User: I want to understand what makes a nanobody better against LSm5, a protein of the Sm-like ring that binds U6 snRNA. Here are the two chains.
Target, LSm5: MASTQSNPSTLLPLELVDKCIGSRIWVIMKSDKEIVGTLTGFDDYVNMVLEDVTEIEYTSEGKRVTKMQQILLNGNHITMLVPGGEGPDV
Starting nanobody: QVQLQESGGGLVQPGGSLRLSCAASGSLSDIPFPGWYRQPPGKQREWVATINSEGHANYADSVKGRFAISRDNAKNTVYLQMNDLKPEDTAVYYCNAPDFPSTSWGQGTQVTVSS

Computed backbone of the complex, before any changes:
């Protein structure tokens, strides 16, 4: 129950991901892809399941936007997580 | 590839309890985020609960504190214990197994909460 500290700078990275459960999250992949969706589960390796997903793929010929109902992301392919993010402006 | 079958639904009075079961035809240990979803009458499917391979559970705010998801990998079964049921919990409940290339869904089990 009691945290050792209420200082925001002491939150562990997985505690930050946990606070995003049920909320939109913007995921930047090591590839040329970005993912926006609602986070409904994750594990210690930051593998994640997302709902109501928009995938944005940057190609040499422009953006490709794909909508999906559910996606499983491998944490090994993630570069950055942006809580509450709605993705890049188009 | 993984086939899922729900059971345990039924008619219950407000304040009552039900335990849903989801039997998987394949190995549940290979499914990282089995979960429960529900579709209320006339509404879109909504997320209820997810459990990861380490046993950490996540819940939608509307059910937090009343529902408990668990998994038994030896029995290839995922459970949803539903306590303090309310009329707004009335829905078809679906078991879900996210996987590649596609997600598996069960056929659903009806839960009806009414006096």
């Amino acid at each position: 129950m009691a945290s050792t500290q209420s200082n925001p700078s002491t939150l562990l990275p997985l505690e930050l991901v946990d606070k995003c459960i049920g909320s939109r999250i913007w995921v930047i992949m090591k590839s040329d892809k970005e993912i926006v969706g609602t986070l409904t589960g994750f594990d210690d390796y930051v593998n994640m399941v997302l709902e109501d997903v928009t995938e944005i793929e940057y190609t040499s010929e422009g953006k490709r936007v794909t909508k999906m109902q559910q996606i499983l992301l491998n944490g090994n392919h993630i570069t950055m997580l942006v809580p509450g993010g709605e993705g890049p402006d188009v | 590839q993984v086939q899922l079958q729900e059971s345990g639904g039924g008619l219950v009075q407000p304040g009552g309890s039900l335990r849903l079961s989801c039997a998987a035809s394949g190995s549940l240990s290979d499914i990282p985020f089995p979960g429960w979803y529900r579709q209320p009458p006339g509404k879109q499917r909504e997320w209820v609960a997810t459990i990861n391979s380490e046993g950490h559970a996540n819940y939608a705010d509307s059910v937090k504190g009343r529902f408990a998801i668990s998994r038994d990998n030896a029995k290839n079964t995922v459970y949803l214990q539903m306590n303090d049921l309310k009329p707004e919990d009335t829905a078809v409940y679906y078991c879900n197994a996210p996987d590649f290339p596609s997600t598996s869904w069960g056929q659903g089990t009806q839960v009806t909460v009414s006096s």
How does the starting design sit?

Advisor: Numbering runs sequentially along each chain. In the predicted pose, the binder's F33 (CDR1) is the centrepiece, lying against the target's G41, F42, D43, N47, M48, V49 and L72. In CDR2, the side chains of T50 and N52 hydrogen-bond to the backbone of the target's T40 and F42, while E54 sits near D44, a like charge. In CDR3, N96 and T103 hydrogen-bond to the target's Q70. From the framework, Y37 hydrogen-bonds to E51 and Q70, and W47 rests on I21 and T40. All of this is computed, not measured: each effect discussed here rests on how a structure prediction model scores the interface.

User: Trial 1 is T50D with N96Y. T50 bonds to T40's backbone and N96 to Q70. Does the pair strengthen how the binder holds onto the target?

Advisor: No, binding is predicted to get much weaker, and the starting design stays the best. The model finds no pose it trusts, so there are no new contacts to read. One likely reason is that D50 brings negative charge to a target surface that already carries D43 and D44.

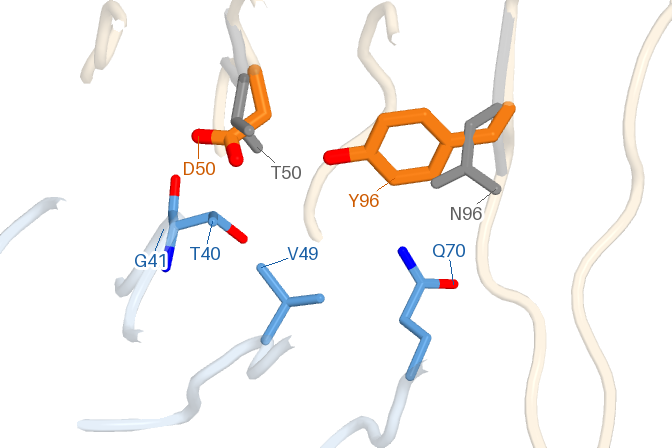
T50D and N96Y laid onto the earlier design's pose, with old side chains gray, new ones orange, and the target's T40, G41, V49 and Q70 blue. Each close-up shows one of several predicted models, with close polar atoms joined by dashes; the discussion ignores those that don't recur across predictions.

User: Trial 2 is F33W, T50V and P98L. F33 fills the central patch, T50 holds T40's backbone, and P98 leans on Q70. Does this reduce the binder's affinity for the target?

Advisor: Yes, the prediction is a large reduction, and the best design so far is unchanged. Again no reliable pose emerges. Valine's side chain cannot hydrogen-bond, so the T50 link to T40 is probably lost, though three swaps together can't be told apart.

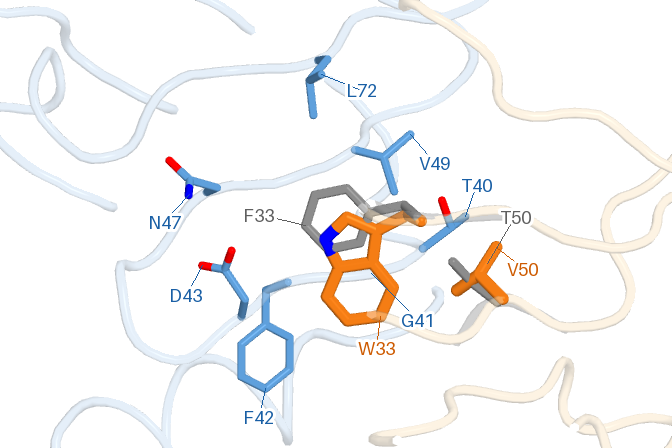
F33W and T50V laid onto the earlier design's pose, near the target's T40, G41, F42, D43, N47, V49 and L72.

User: Trial 3 is N52L with N96S. N52 bonds to F42's backbone and touches D43; N96 bonds to Q70. Does this variant bind the target less or more avidly than the best design so far?

Advisor: Far less avidly, by prediction, so neither swap is kept. The pose can't be trusted. Leucine is greasy and can't replace N52's hydrogen bond, which may be part of the problem.

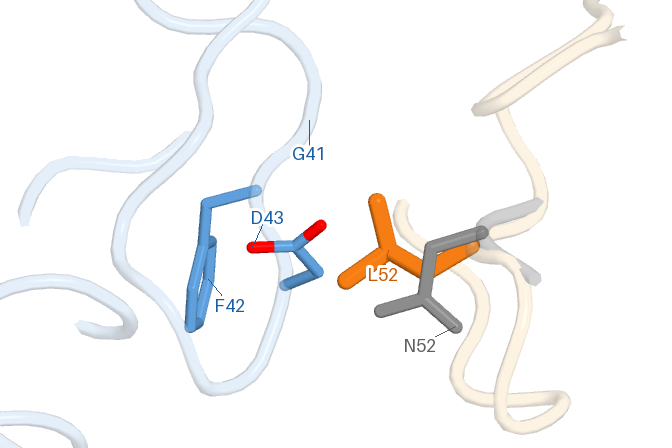
N52L laid onto the earlier design's pose, beside the target's G41, F42 and D43.

User: Trial 4 is F33M, N52W and P98Q. The old residues are the central phenylalanine, the asparagine bonded to F42's backbone, and the proline against Q70. Does the variant still hold onto the target as well as before?

Advisor: No, it is predicted to hold on far less well, and the best design so far stands. No dependable contacts come out. Tryptophan is much bulkier than asparagine, so crowding at 52 is a plausible cause, but not an isolated one.

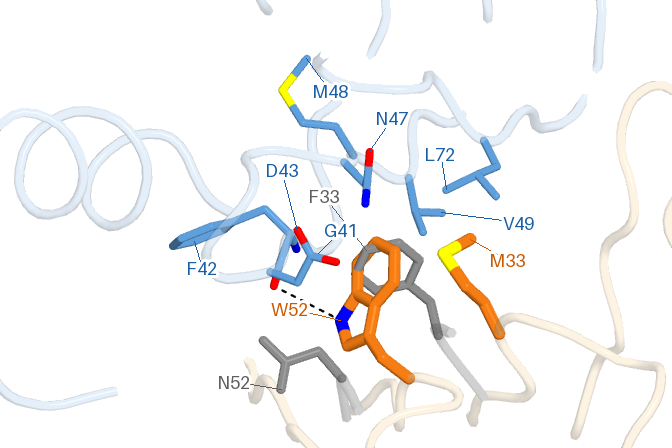
F33M and N52W, with the target's G41, F42, D43, N47, M48, V49 and L72.

User: Trial 5 is P32N, H56R and D99N. P32 touches L72, while H56 and D99 have no steady contact with the target. Does this represent an improvement in binding?

Advisor: Yes, a predicted improvement, and all three swaps carry forward. R56 now lies on the target's F42 and forms a salt bridge with D44. N32 and N99 only graze L72. The new charge pairing is the likeliest source of the gain, though the swaps come together.

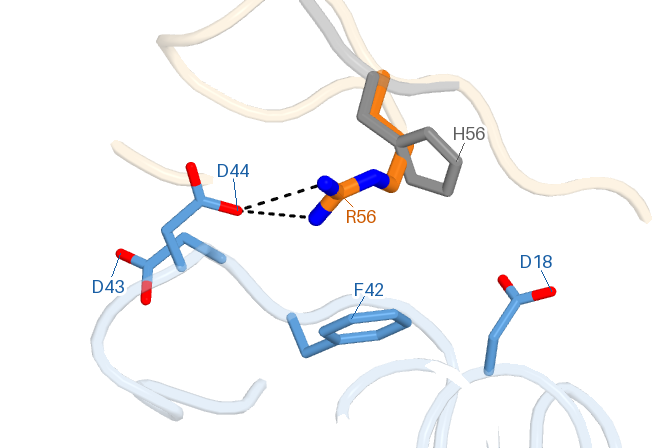
H56R, with the target's D18, F42, D43 and D44.

User: Trial 6 is E54Q with P98L. E54 sits against D44 despite the like charge, and P98 now touches V49 as well as Q70. Does the pair push the binder's affinity up or down?

Advisor: Down, and steeply, according to the prediction; neither swap is kept. The model gives no pose worth reading. Removing the like charge ought to help, so the contacts don't explain this result.

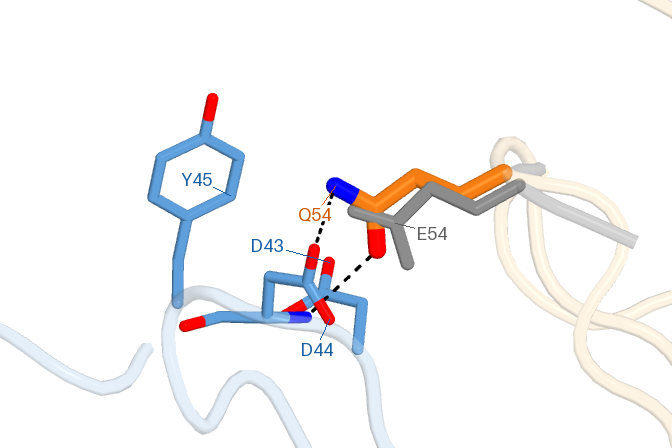
E54Q, with the target's D43, D44 and Y45.

User: Trial 7 is the same pair plus L28I: L28I, E54Q, P98L. L28 has no steady contact; E54 and P98 are as before. Does the trio strengthen the hold on the target?

Advisor: No, binding is predicted to get weaker, so the best design so far remains. This time the pose is readable: Q54 hydrogen-bonds to D44's backbone, and L98 reaches L72 besides V49 and Q70. I28 still touches nothing steadily. Those contacts look favorable, so they don't account for the loss.

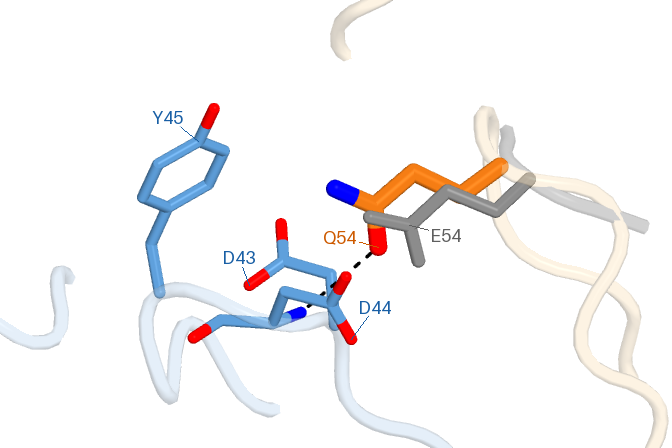
E54Q as it appears alongside L28I and P98L, with the target's D43, D44 and Y45.

User: Trial 8 is P98L with T103N. P98 touches V49 and Q70, and T103 hydrogen-bonds to Q70. Does this reduce the binder's affinity for the target?

Advisor: Yes, a large predicted reduction, and neither swap is kept. No trustworthy pose remains. Both new residues could plausibly suit their neighbors, so the cause is unclear.

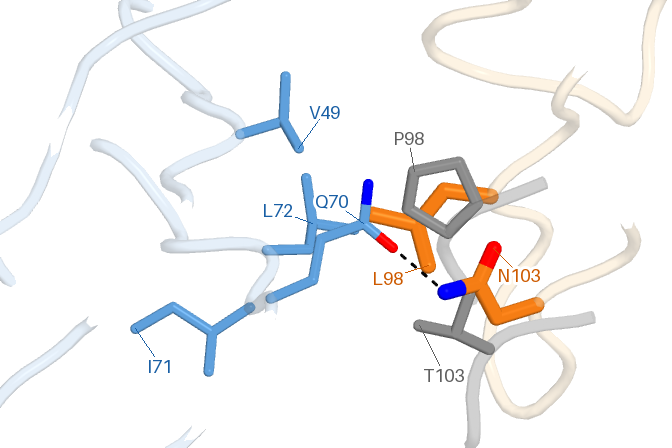
P98L and T103N, with the target's V49, Q70, I71 and L72.

User: Trial 9 is F33E with T50V. F33 still fills the central patch, and T50 still bonds to T40's backbone. Is this variant predicted to bind less or more avidly?

Advisor: Far less avidly, and the best design so far holds its place. The model commits to no pose. E33 would put a negative charge where an aromatic ring sat, close to the target's D43, which probably hurts.

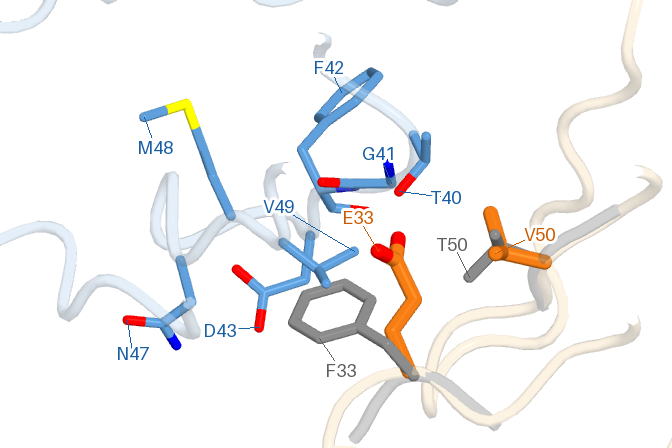
F33E and T50V laid onto the earlier design's pose, near the target's T40, G41, F42, D43, N47, M48 and V49.

User: Trial 10 is P34L with N52S. P34 has no steady contact, and N52 bonds to F42's backbone. Does the variant hold onto the target as well as before?

Advisor: Yes, and even better, the prediction says; both swaps carry forward. S52 gives up the bond to F42 but rests on D43. T50 gains G41 and N99 settles on L72, while F33 loses M48 and T103 loses its bond to Q70. That mixed ledger doesn't clearly explain the gain.

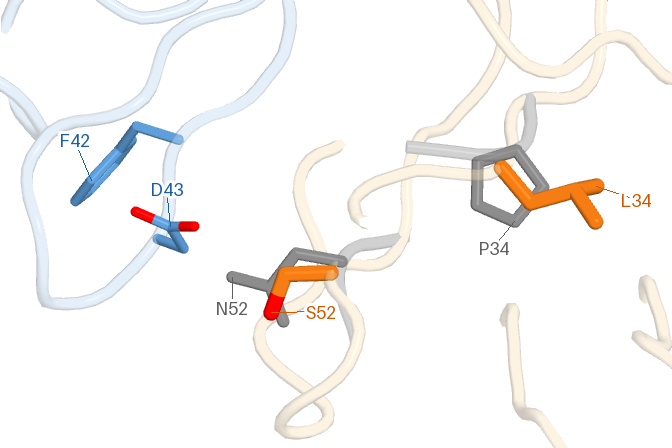
N52S and P34L, with the target's F42 and D43.

User: Trial 11 is N32Q, S52G and R56K. N32 grazes L72, S52 rests on D43, and R56 touches F42 and pairs with D44. Is this an improvement in binding?

Advisor: No, a predicted regression, so the best design so far keeps N32, S52 and R56. K56 pairs with the target's D18 instead of D44, though it still touches F42. Q32 grazes N47 and L72, and E54 loses D44. Glycine has no side chain to reach D43, a likely part of the loss.

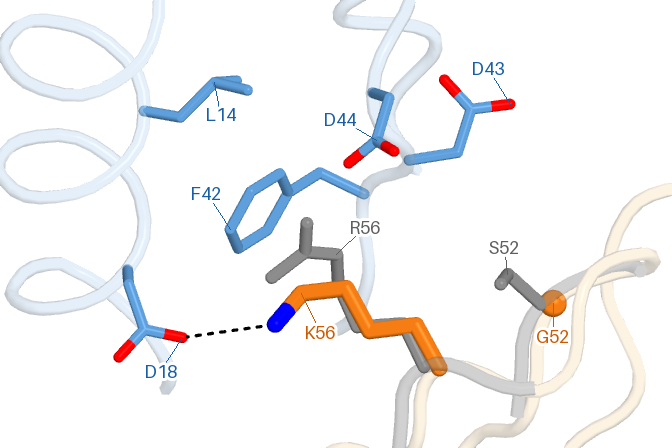
R56K and S52G, with the target's L14, D18, F42, D43 and D44.

User: Trial 12 is N32Q, T50V and R56N. N32 grazes L72, T50 bonds to T40's backbone and touches G41, and R56 pairs with D44. Does affinity go up or down?

Advisor: Down, by a wide predicted margin, and nothing is kept. No pose is reliable. Asparagine is uncharged, so it can't replace R56's salt bridge; that may contribute, alongside the valine.

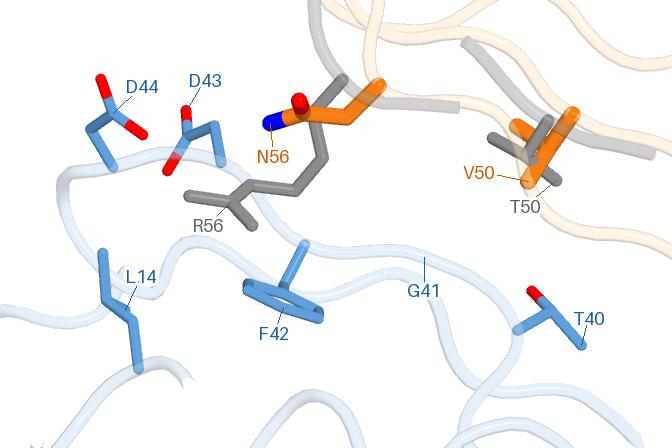
R56N and T50V, with the target's L14, T40, G41, F42, D43 and D44.

User: Trial 13 brings back E54Q and P98L, now with A57T and P101D. E54 sits by D44, P98 touches V49 and Q70, and A57 and P101 have no steady contact. Does the set strengthen how the binder holds on?

Advisor: Yes, it is predicted to strengthen binding, and all four swaps carry forward. Q54 touches D43, D44 and Y45 and bonds to D44's backbone. L98 adds L72, and F100 now reaches N47, L72 and N74, though N99 loses its firm hold on L72. T57 and D101 touch nothing steadily. Swapping a like charge for a neutral polar group plausibly helps, but the earlier losses with Q54 and L98 show that the surrounding sequence matters.

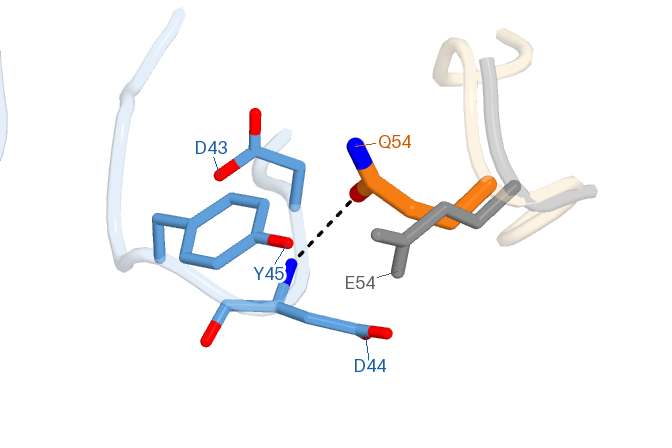
E54Q as it appears alongside A57T, P98L and P101D, with the target's D43, D44 and Y45.

User: Trial 14 is F33Y, S52T and L98F. F33 fills the central patch, S52 rests on D43, and L98 touches V49, Q70 and L72. Does this reduce affinity for the target?

Advisor: Yes, heavily, by prediction, and the best design so far is untouched. No credible pose appears. Tyrosine adds a polar group to a ring surrounded by target residues, and that may not be tolerated.

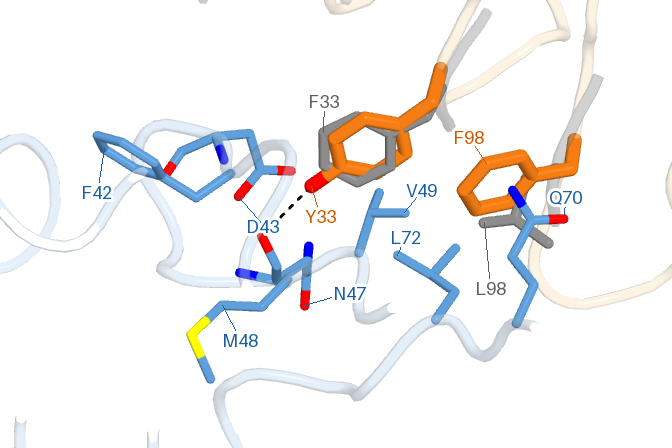
F33Y and L98F, with the target's F42, D43, N47, M48, V49, Q70 and L72.

User: Trial 15 is S52F, R56V and L98I. S52 rests on D43, R56 pairs with D44, and L98 touches V49, Q70 and L72. Less or more avid than the best design so far?

Advisor: Far less avid, the prediction says, so none of the three is kept. There is no pose to rely on. Valine carries no charge to pair with D44, one probable cause among three swaps.

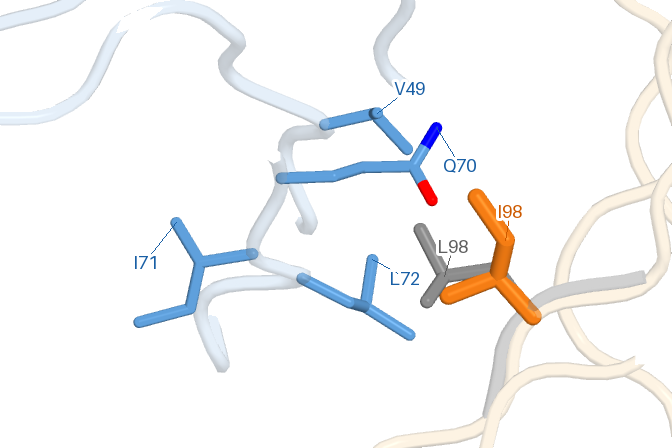
L98I, with the target's V49, Q70, I71 and L72.

User: Trial 16 is D30G with T103N. D30 has no steady contact, and T103 only grazes Q70. Does the variant still hold onto the target as well as before?

Advisor: Yes, just as well, by prediction; with no gain, neither swap is adopted. N103 hydrogen-bonds to Q70 and F100 adds L73, but N58 loses F42. These small changes may simply offset one another.

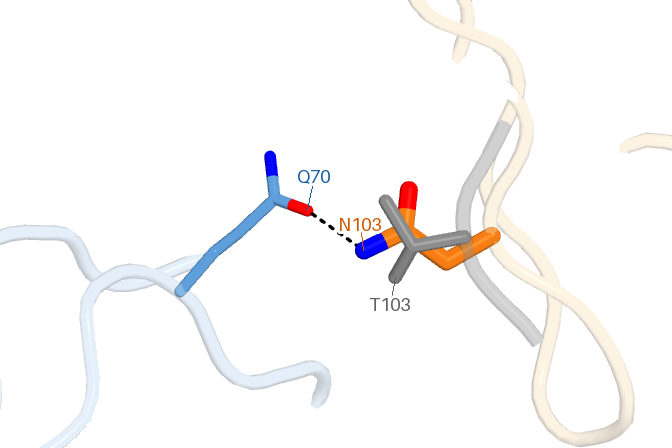
T103N, with the target's Q70.

User: Trial 17 is S52R, N96H, N99L and T103H. S52 rests on D43, N96 bonds to Q70, and N99 and T103 only graze L72 and Q70. Is this an improvement?

Advisor: No, a large predicted regression, and none of it is kept. The model offers no firm pose. Arginine is far larger than serine, so crowding at 52 may outweigh any attraction to D43, but four swaps blur the cause.

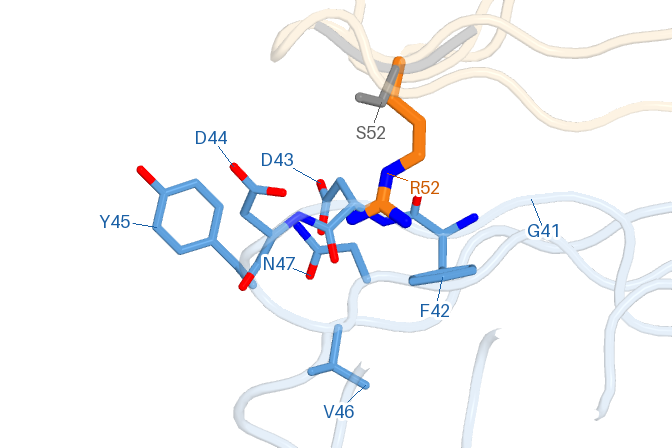
S52R laid onto the earlier design's pose, with the target's G41, F42, D43, D44, Y45, V46 and N47.

User: So which design ends up on top?

Advisor: The one from trial 13, predicted to be far better than the start. It carries P32N, P34L, N52S, E54Q, H56R, A57T, P98L, D99N and P101D.
Final design: QVQLQESGGGLVQPGGSLRLSCAASGSLSDINFLGWYRQPPGKQREWVATISSQGRTNYADSVKGRFAISRDNAKNTVYLQMNDLKPEDTAVYYCNALNFDSTSWGQGTQVTVSS

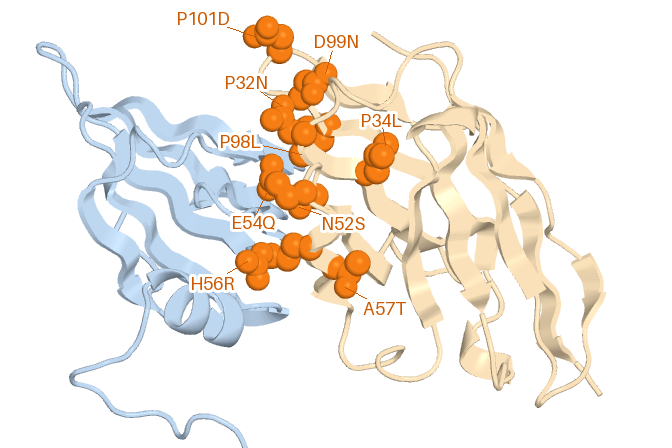
The whole final complex, with the target pale blue, the binder pale orange, and the side chains that differ from the start shown as orange spheres.

User: What does this target want from a binder?

Advisor: The predictions favor F33 at the centre, against G41, F42, D43, N47, V49 and L72; every set replacing it, with W, M, E or Y, does much worse. They favor T50 and N96 as polar anchors to T40's backbone and Q70, since every set changing either one also falls far. Position 52 seems to want something small and polar: serine sits in a winning pair, while glycine loses the contact and the sets with bulkier residues fail, even the one with threonine. Position 56 favors arginine, paired with D44; lysine, asparagine and valine all come in losing sets.

Glutamine at 54 and leucine at 98 are conditional. They lose in earlier backgrounds and win only in trial 13's company, and the sets putting F or I at 98 fail. Position 103 looks more forgiving, as asparagine is neutral there in the final background. The unchanged Y37, W47 and N58 also make contacts worth preserving.

What to avoid, then, is negative charge facing D43 and D44, greasy side chains where a hydrogen bond is needed, and bulk at 52. Most swaps were tried in groups, so these are leanings rather than proven rules, and whether any of these designs really binds is unknown.